Substitutions in a minibinder against a response regulator receiver domain

The target is a response regulator receiver domain-containing protein from Paucidesulfovibrio.

Target sequence: MNRNEIMILIVDRNPHVREFLGREFRSRGFGICAAGSAEAMRCRLASSTRPDLVILDPDLPPYGEDALLGELCSAHPDLPLVLHGHGVGDYSCPGPGVIELVEKSGRTDALGAAVDRALWRASRRTDAL

Starting binder sequence: PSVLEKIELFKRIAGEISPSFLEFFEEELEEYLKSGEFKSEEDKDEALERVLQDFIEAFIALN

The two are predicted to dock like this:
Amino acid sequence: MNRNEIMILIVDRNPHVREFLGREFRSRGFGICAAGSAEAMRCRLASSTRPDLVILDPDLPPYGEDALLGELCSAHPDLPLVLHGHGVGDYSCPGPGVIELVEKSGRTDALGAAVDRALWRASRRTDAL
Amino acid sequence: PSVLEKIELFKRIAGEISPSFLEFFEEELEEYLKSGEFKSEEDKDEALERVLQDFIEAFIALN
């Protein structure tokens, strides 16, 4: 699968963080869309051009972090998810879906590797069907 | 310290931690300065203070 056929949704409350990450992953050949709130995320996920992967900072007020993750995993179980935030190592996967956990660090190498892993893991689940 | 001195300090700190964020900041700042219409040097300094604070907050949020 070519990267230019892959759409990543970046969900982060901070507009400059969204723009920075979009710049970084667009330069890596991905299609990029973004959401700054849970409502914007929901609207984007309901659109006809559904993303292939979500990068989410779960610190997305007014939501509790566990509630937002549970909603995503319940409504979109086949959508690979990369959590990108502070203290995300404490999260546990609420289901069988693909989730990668990445601590924010100012560099995107680990995040890029996690995105590649999540996409690969998701493709293996599809191939097994 | 002046806003320009603050910007240069931020560039040094950001460049050590995240060179790509520094490049992003420099590109966005350049575009902001090109597109801006400022009534005075004080107006420009106030606008730059706000922009710098927004990028500092984003940098902190990212790290």
């Amino acid at each position: 699968m070519n990267r230019n056929e892959i759409m990543i949704l970046i969900v982060d409350r901070n507009p400059h963080v969204r723009e920075f990450l979009g710049r970084e992953f667009r330069s890596r050949g991905f299609g990029i869309c973004a959401a700054g709130s849970a409502e914007a995320m929901r609207c984007r996920l309901a659109s006809s051009t559904r993303p292939d992967l979500v990068i989410l900072d779960p610190d997305l007020p007014p939501y509790g972090e566990d509630a937002l993750l549970g909603e995503l995993c319940s409504a979109h179980p086949d959508l690979p998810l990369v959590l990108h935030g502070h203290g995300v190592g404490d999260y546990s996967c609420p289901g069988p879906g693909v989730i990668e956990l990445v601590e924010k660090s100012g560099r995107t190498d680990a995040l890029g590797a996690a995105v590649d892993r999540a996409l690969w893991r998701a493709s293996r689940r599809t191939d097994a069907l | 310290p002046s806003v320009l001195e603050k910007i240069e300090l931020f560039k040094r700190i950001a460049g050590e931690i995240s060179p790509s964020f520094l490049e992003f900041f420099e590109e966005e700042l350049e575009e902001y300065l090109k597109s801006g219409e400022f009534k005075s040097e004080e107006d420009k300094d106030e606008a730059l203070e706000r922009v710098l604070q927004d990028f500092i907050e984003a940098f902190i949020a990212l790290n």

All structures and binding outcomes here are computed predictions rather than measurements.

Trial 1. We begin with binder substitutions E16V, I17L and E28K. In helix 1, Glu16 grazes target Arg107 and the Ile17 backbone hydrogen-bonds to it, while Glu28 in helix 2 has no lasting target contact. In the prediction, the set seems binding-neutral, so the starting design remains the running best. Val16 and Leu17 only brush target Arg107, and Lys28 forms a salt bridge with target Glu19. The gained charge pair and the lost hydrogen bond may offset each other.

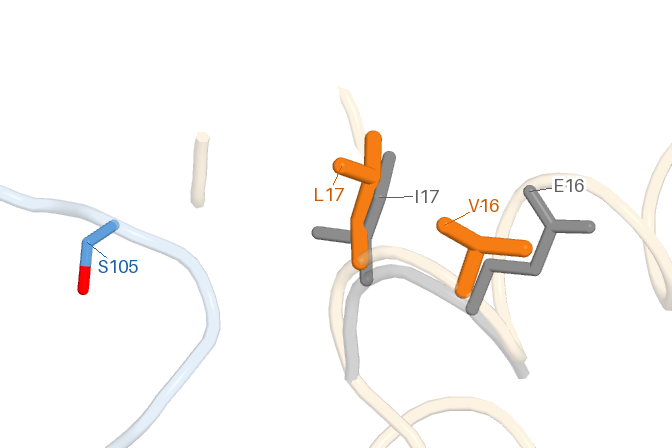
I17L and E16V near target Ser105, with old side chains in gray, new ones in orange and target residues in blue. The close-ups each come from a single predicted structure, whose polar contacts are dashed; the text follows the consensus of the predictions, so the two can differ.

Trial 2. E42K reverses the charge of a helix 3 residue that does not engage the target. With it, the binder is predicted to rank alongside the running best, and the substitution is not kept. Lys42 finds no partner on the target either, which probably explains why the charge matters so little.

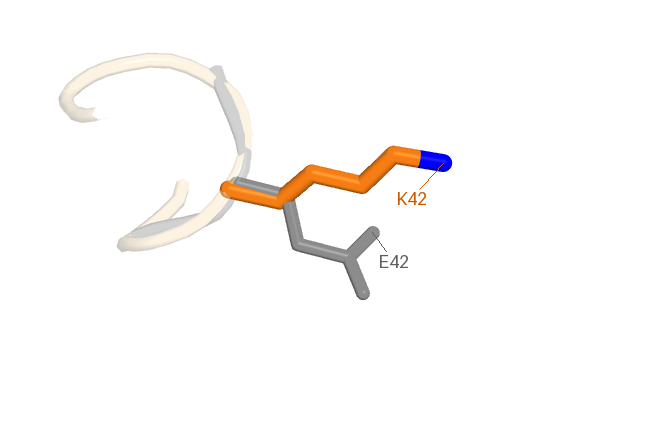
E42K, with no target residue near enough to be drawn.

Trial 3. Next comes L62Y, in the binder's terminal loop. Leu62 rests against target Val17, Phe20 and Gly106, and its backbone hydrogen-bonds to those of target Ser105 and Gly106. The predicted hold on the target is far looser, so leucine stays. The variant cannot be placed reliably on the target. Plausibly, this largely nonpolar site has trouble accommodating a bigger, rigid ring with a polar hydroxyl.

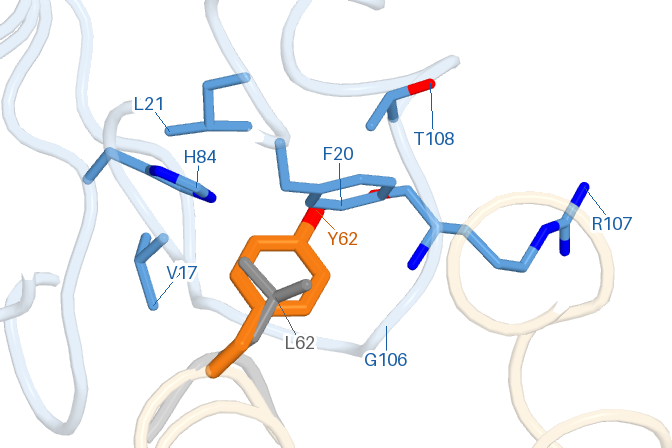
L62Y among target Val17, Phe20, Leu21, His84 and Gly106.

Trial 4. F24M replaces a helix 2 ring that lies against target His16, Glu19, Phe20 and Arg23. The mutant is expected to bind less avidly than the running best and is set aside. Met24 reaches the same residues, but binder Glu23 loses its salt bridge to target Arg23, and binder Leu62 its backbone bond to target Gly106. A flexible methionine may seat the helix less firmly than a flat ring does.

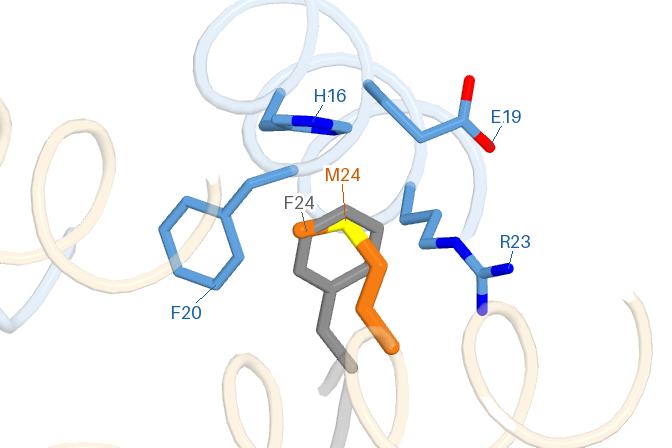
F24M beside target His16, Glu19, Phe20 and Arg23.

Trial 5. Now S20E, F55H and F59L come together. Ser20 in helix 2 touches target Phe20; in helix 3, Phe55 leans on target His16 and Phe59 makes no sustained contact. The combination seems to help predicted binding and becomes the running best. Glu20 touches target Phe20 and Glu24 and forms a salt bridge with target Arg107. His55 only skims target His16, and Leu59 stays clear. Binder Pro19 now meets target Arg107, and target His16 gains binder Asp54 as a neighbor while losing binder Phe24. The salt bridge is a tempting explanation, but the gain belongs to the three substitutions jointly.

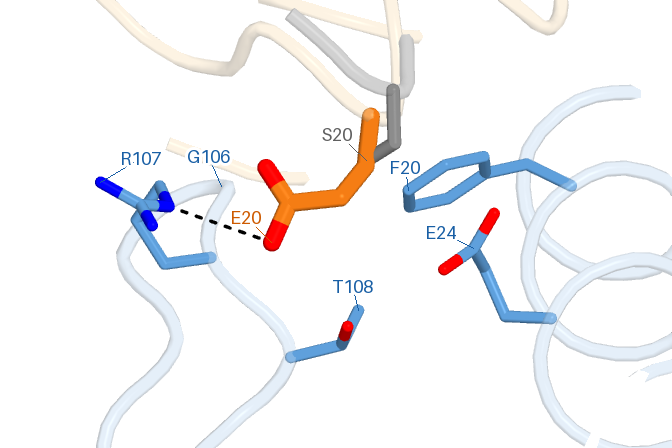
S20E with target Phe20, Glu24, Arg107 and Thr108.

Trial 6. N63F changes the binder's last residue, which lightly touches target His86, Lys104, Ser105 and Gly106. With it, the binder is predicted to rank far below the running best, so Asn63 stays. Phe63 makes only glancing contacts, and binder Pro19 and Glu20 no longer lie against target Arg107. The ring seems to find no pocket and may disturb the fit along this target loop.

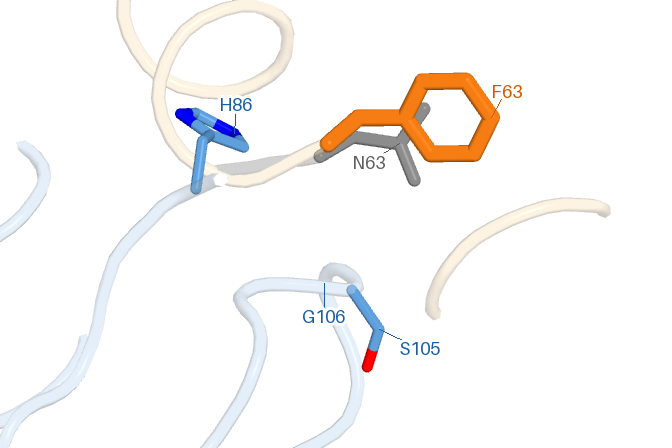
N63F near target His86, Ser105 and Gly106.

Trial 7. L62Y returns on the current running best, where Leu62 still sits against target Val17 and Phe20 and bonds to the backbone of target Ser105 and Gly106. The modelled hold is much looser, and the variant is dropped. Again no dependable binding arrangement emerges, which suggests that the difficulty is local to this site.

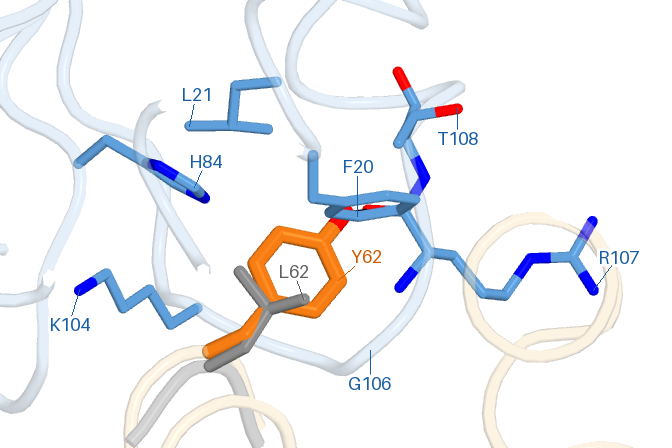
L62Y among target Phe20, Leu21, His84, Lys104 and Gly106.

Trial 8. L4N and L9E alter helix 1 residues outside the interface, while E20S replaces the glutamate that touches target Phe20, Glu24 and Arg107. The mutant is expected to bind about as well as the running best, which stays. Asn4 and Glu9 remain out of contact, and Ser20 keeps only target Phe20. Binder Pro19 and Glu23 lose packing against target Arg107 and Arg23 respectively, while binder Asn63 settles against target Ser105. In this company, the Glu20 salt bridge appears dispensable.

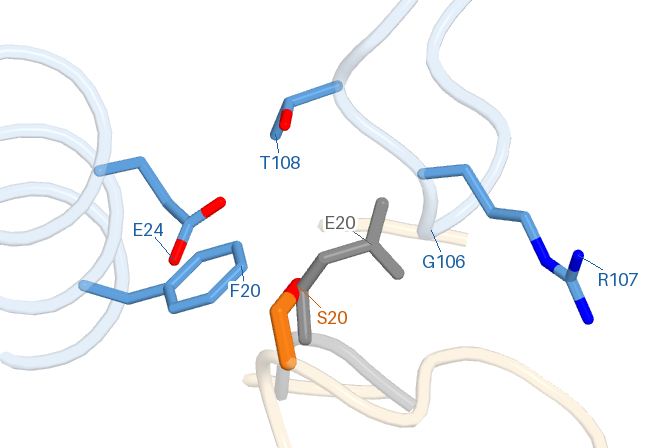
E20S with target Phe20, Glu24, Arg107 and Thr108.

Trial 9. H55P changes a helix 3 residue that just grazes target His16. It seems to hurt predicted binding badly and is not kept. The binder has no trustworthy placement, so there are no new contacts to read. Proline lacks the backbone amide hydrogen that a helix relies on, and it may distort the stretch leading to binder Leu62.

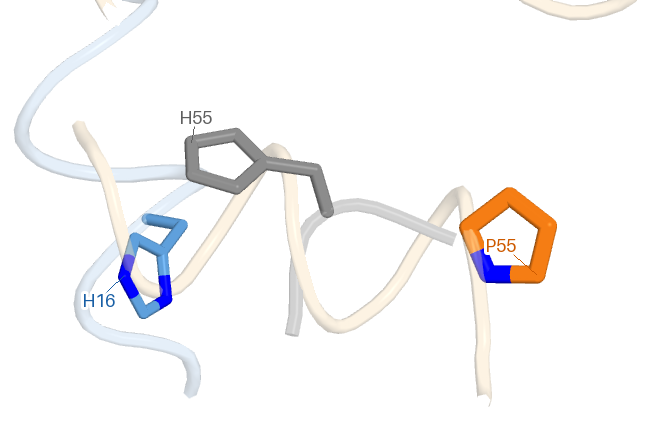
H55P near target His16, with the variant overlaid on the earlier design's pose.

Trial 10. P19L, F21A and F24Y all fall in helix 2. Pro19 touches target Arg107, Phe21 touches target Phe20, and Phe24 lies across target Glu19, Phe20 and Arg23. With these substitutions, the binder is predicted to rank far below the running best, which stands. No clear docking arrangement emerges. Removing one ring and adding a hydroxyl to the other may spoil the nonpolar cover over target Phe20, though the loss of proline could also contribute.

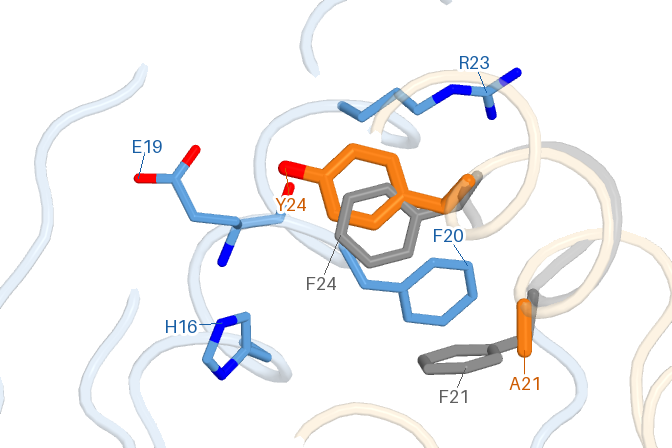
F24Y and F21A overlaid on the earlier design's pose, beside target His16, Glu19, Phe20 and Arg23.

Trial 11. Consider E20R, F24W and H55R. Glu20 pairs with target Arg107, Phe24 covers target Glu19, Phe20 and Arg23, and His55 brushes target His16. The computed hold is looser, and the set is discarded. Yet the new contacts look reasonable: Arg20 forms a salt bridge with target Glu24, Trp24 extends to target His16, and Arg55 hydrogen-bonds to that histidine. Binder positions 19 and 20 both let go of target Arg107, but they did so in trial 8 without a net cost, so the contacts do not fully explain this result.

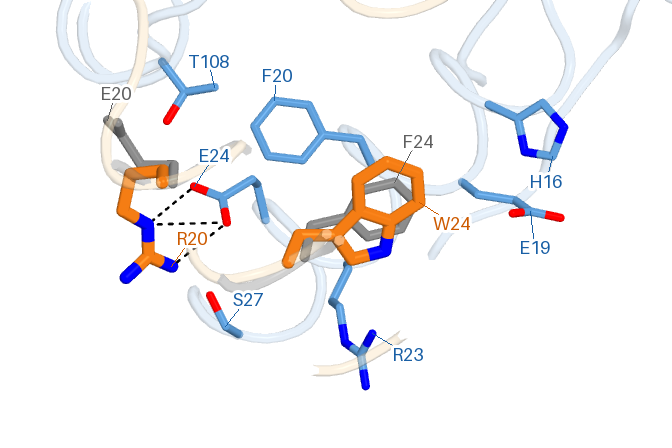
E20R and F24W with target His16, Glu19, Phe20, Arg23 and Glu24.

Trial 12. Here we have I17L, F24R and L62Q. Ile17 skims target Ser105 and Arg107, while Phe24 and Leu62 both press on target Phe20 and its neighbors. The mutant is expected to bind far less avidly than the running best and is not carried forward. Its position on the target is uncertain. Putting charged and polar groups at two hydrophobic contacts is the likely problem, although the effects cannot be separated.

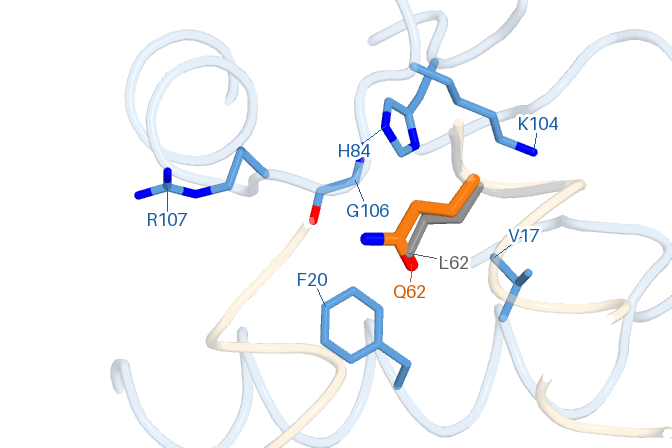
L62Q overlaid on the earlier design's pose, among target Val17, Phe20, His84 and Gly106.

Trial 13. E28K now comes alone, at a helix 2 glutamate with no persistent target contact. It seems to help predicted binding, and this design becomes the running best. Lys28 forms a salt bridge with target Glu19, so the gain probably comes from offering a positive charge to an acidic neighbor. The same bridge appeared in trial 1, where the accompanying substitutions or the different background may have masked its benefit.

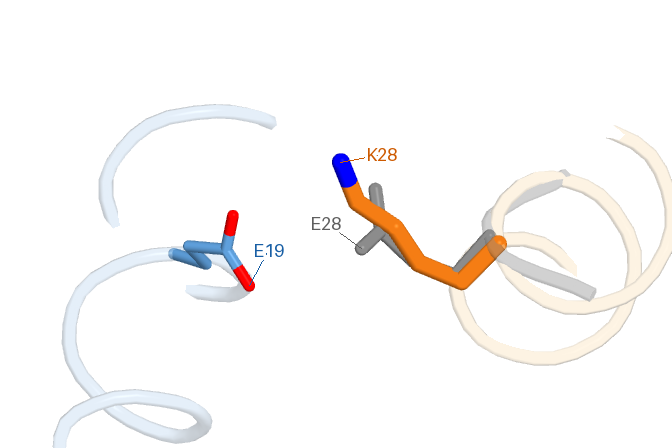
E28K beside target Glu19.

Trial 14. Next are F24L, E27K and N63I. Phe24 lies on target Glu19, Phe20 and Arg23, Glu27 in the same helix pairs with that arginine, and Asn63 brushes the target loop around Ser105. With these, the binder is predicted to rank far below the running best, so none is kept. Leu24 no longer reaches target Arg23, Lys27 loses steady contact, and binder Glu20 loses some contact with target Arg107 and Thr108. Gains elsewhere, including Ile63 against target Ser105, do not compensate. Plausibly, target Arg23 misses both a ring to lie against and an opposite charge.

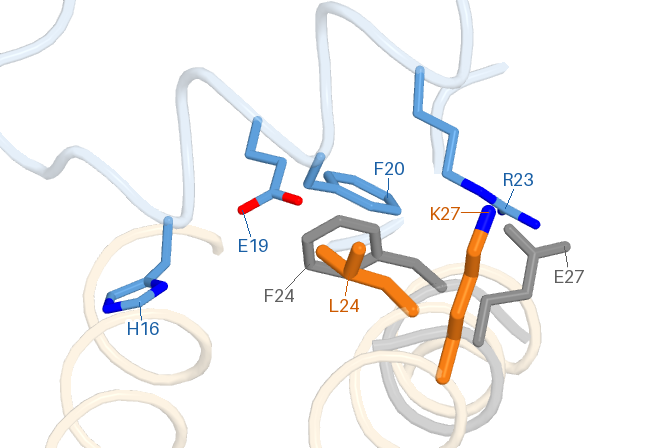
F24L and E27K beside target His16, Glu19, Phe20 and Arg23.

Trial 15. A14V, E20S and V51F touch all three helices. Ala14 and Val51 do not engage the target, whereas Glu20 meets target Phe20 and Glu24, pairs with target Arg107 and now hydrogen-bonds to target Thr108. The predicted hold is looser, and the running best stays. Val14 and Phe51 make no lasting target contact, Ser20 retains only target Phe20, and binder Ser18, Pro19 and Glu23 lose packing. The lost polar contacts may matter, or the two bulkier side chains may shift the helices.

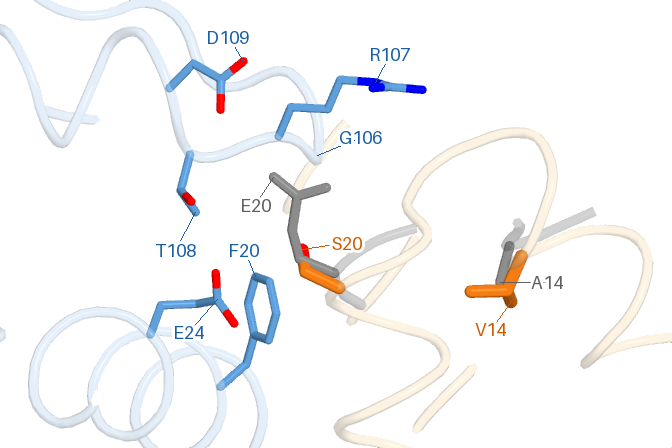
E20S and A14V with target Phe20, Glu24, Gly106, Arg107 and Thr108.

Trial 16. Now take I17L, E20S and K28E. Ile17 grazes target Ser105 and Arg107, Glu20 bonds to target Arg107 and Thr108, and Lys28 pairs with target Glu19. The mutant is expected to bind less avidly than the running best and is set aside. Leu17 still makes only light contact, Ser20 touches just target Phe20, and Glu28 puts a negative charge near target Glu19. Undoing the gain of trial 13 probably contributes, perhaps along with the loss of Glu20.

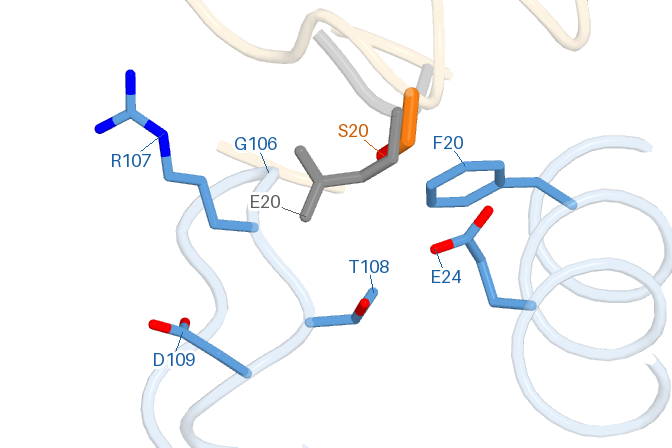
E20S near target Phe20, Glu24, Arg107, Thr108 and Asp109.

Trial 17. F21L and F24V shrink the two rings on target Phe20, and D54Y enlarges a helix 3 residue lying against target His16. The set seems to hurt predicted binding severely and is dropped. The binder docks differently: Leu21 and Val24 move to the target loop around Gly106, while Tyr54 lodges among target Val17, Phe20 and Leu21 and hydrogen-bonds to target His84. These contacts apparently cannot replace the original aromatic packing.

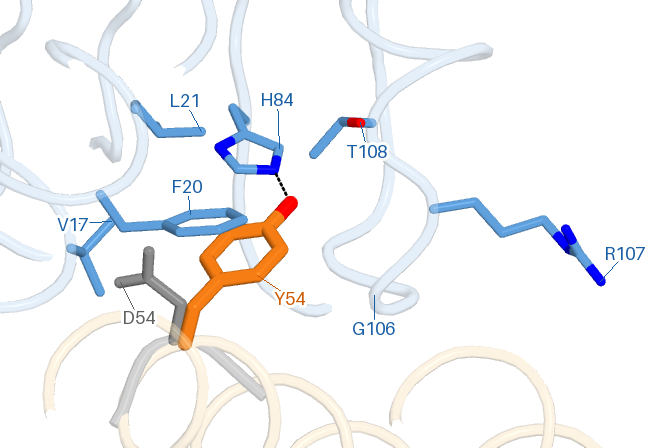
D54Y among target Val17, Phe20, Leu21 and His84, with the old binder overlaid on the new pose.

Trial 18. E23I replaces a helix 2 glutamate that lies against target Arg23 and forms a salt bridge with it. With this substitution, the binder is predicted to rank alongside the running best, which is retained. Ile23 hardly reaches the arginine. Binder Glu27 also pairs with it in the running best, which may make the Glu23 bridge expendable.

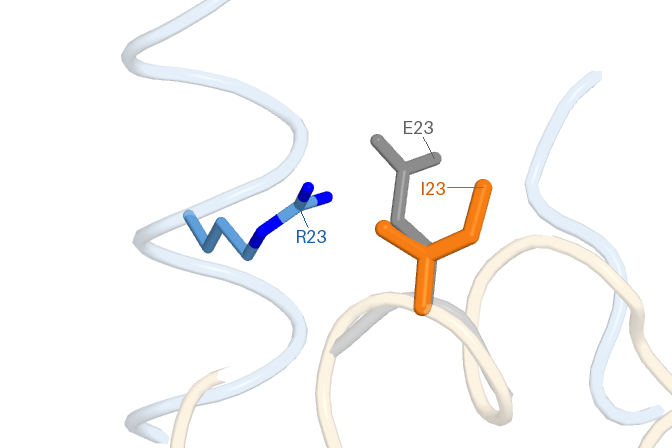
E23I beside target Arg23.

The best design overall is the one from trial 13. It carries S20E, E28K, F55H and F59L, is predicted to bind better than the start, and has a confidently modelled interface.

Final binder sequence: PSVLEKIELFKRIAGEISPEFLEFFEEKLEEYLKSGEFKSEEDKDEALERVLQDHIEALIALN

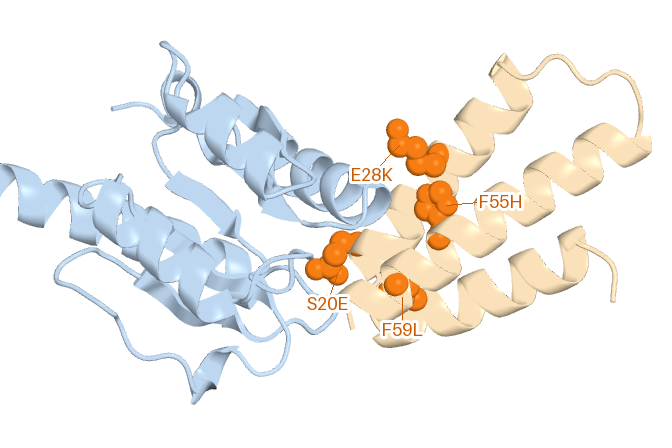
The final complex, with the target in pale blue, the binder in pale orange and side chains that differ from the start as orange spheres.

So what does this target want? The predictions favor a hydrophobic center, with binder Phe21, Phe24 and Leu62 gathered around target Phe20. Phenylalanine beats methionine at binder position 24, and every combination replacing it fares worse. Leucine suits position 62, where it also touches target Val17 and its backbone bonds to target Ser105 and Gly106. The case for binder Phe21 rests on its contacts and on combined substitutions.

Around that center, the predictions favor complementary charges. Binder Lys28 opposite target Glu19 is the one gain traced to a single substitution. Binder Glu20 facing target Arg107 and Thr108, and binder Glu27 facing target Arg23, look worth keeping, though neither is tested alone and Glu20 is once lost without net cost. Binder Ser18, Pro19, Asp54, Ala58 and Ala61 complete the rim, while positions 23 and 42 tolerate the substitutions tried.

In the binder, the predictions argue against tyrosine at 62, phenylalanine at 63, proline at 55, and combinations that shrink the central side chains or make them polar. New contacts elsewhere do not rescue a design that gives up that center.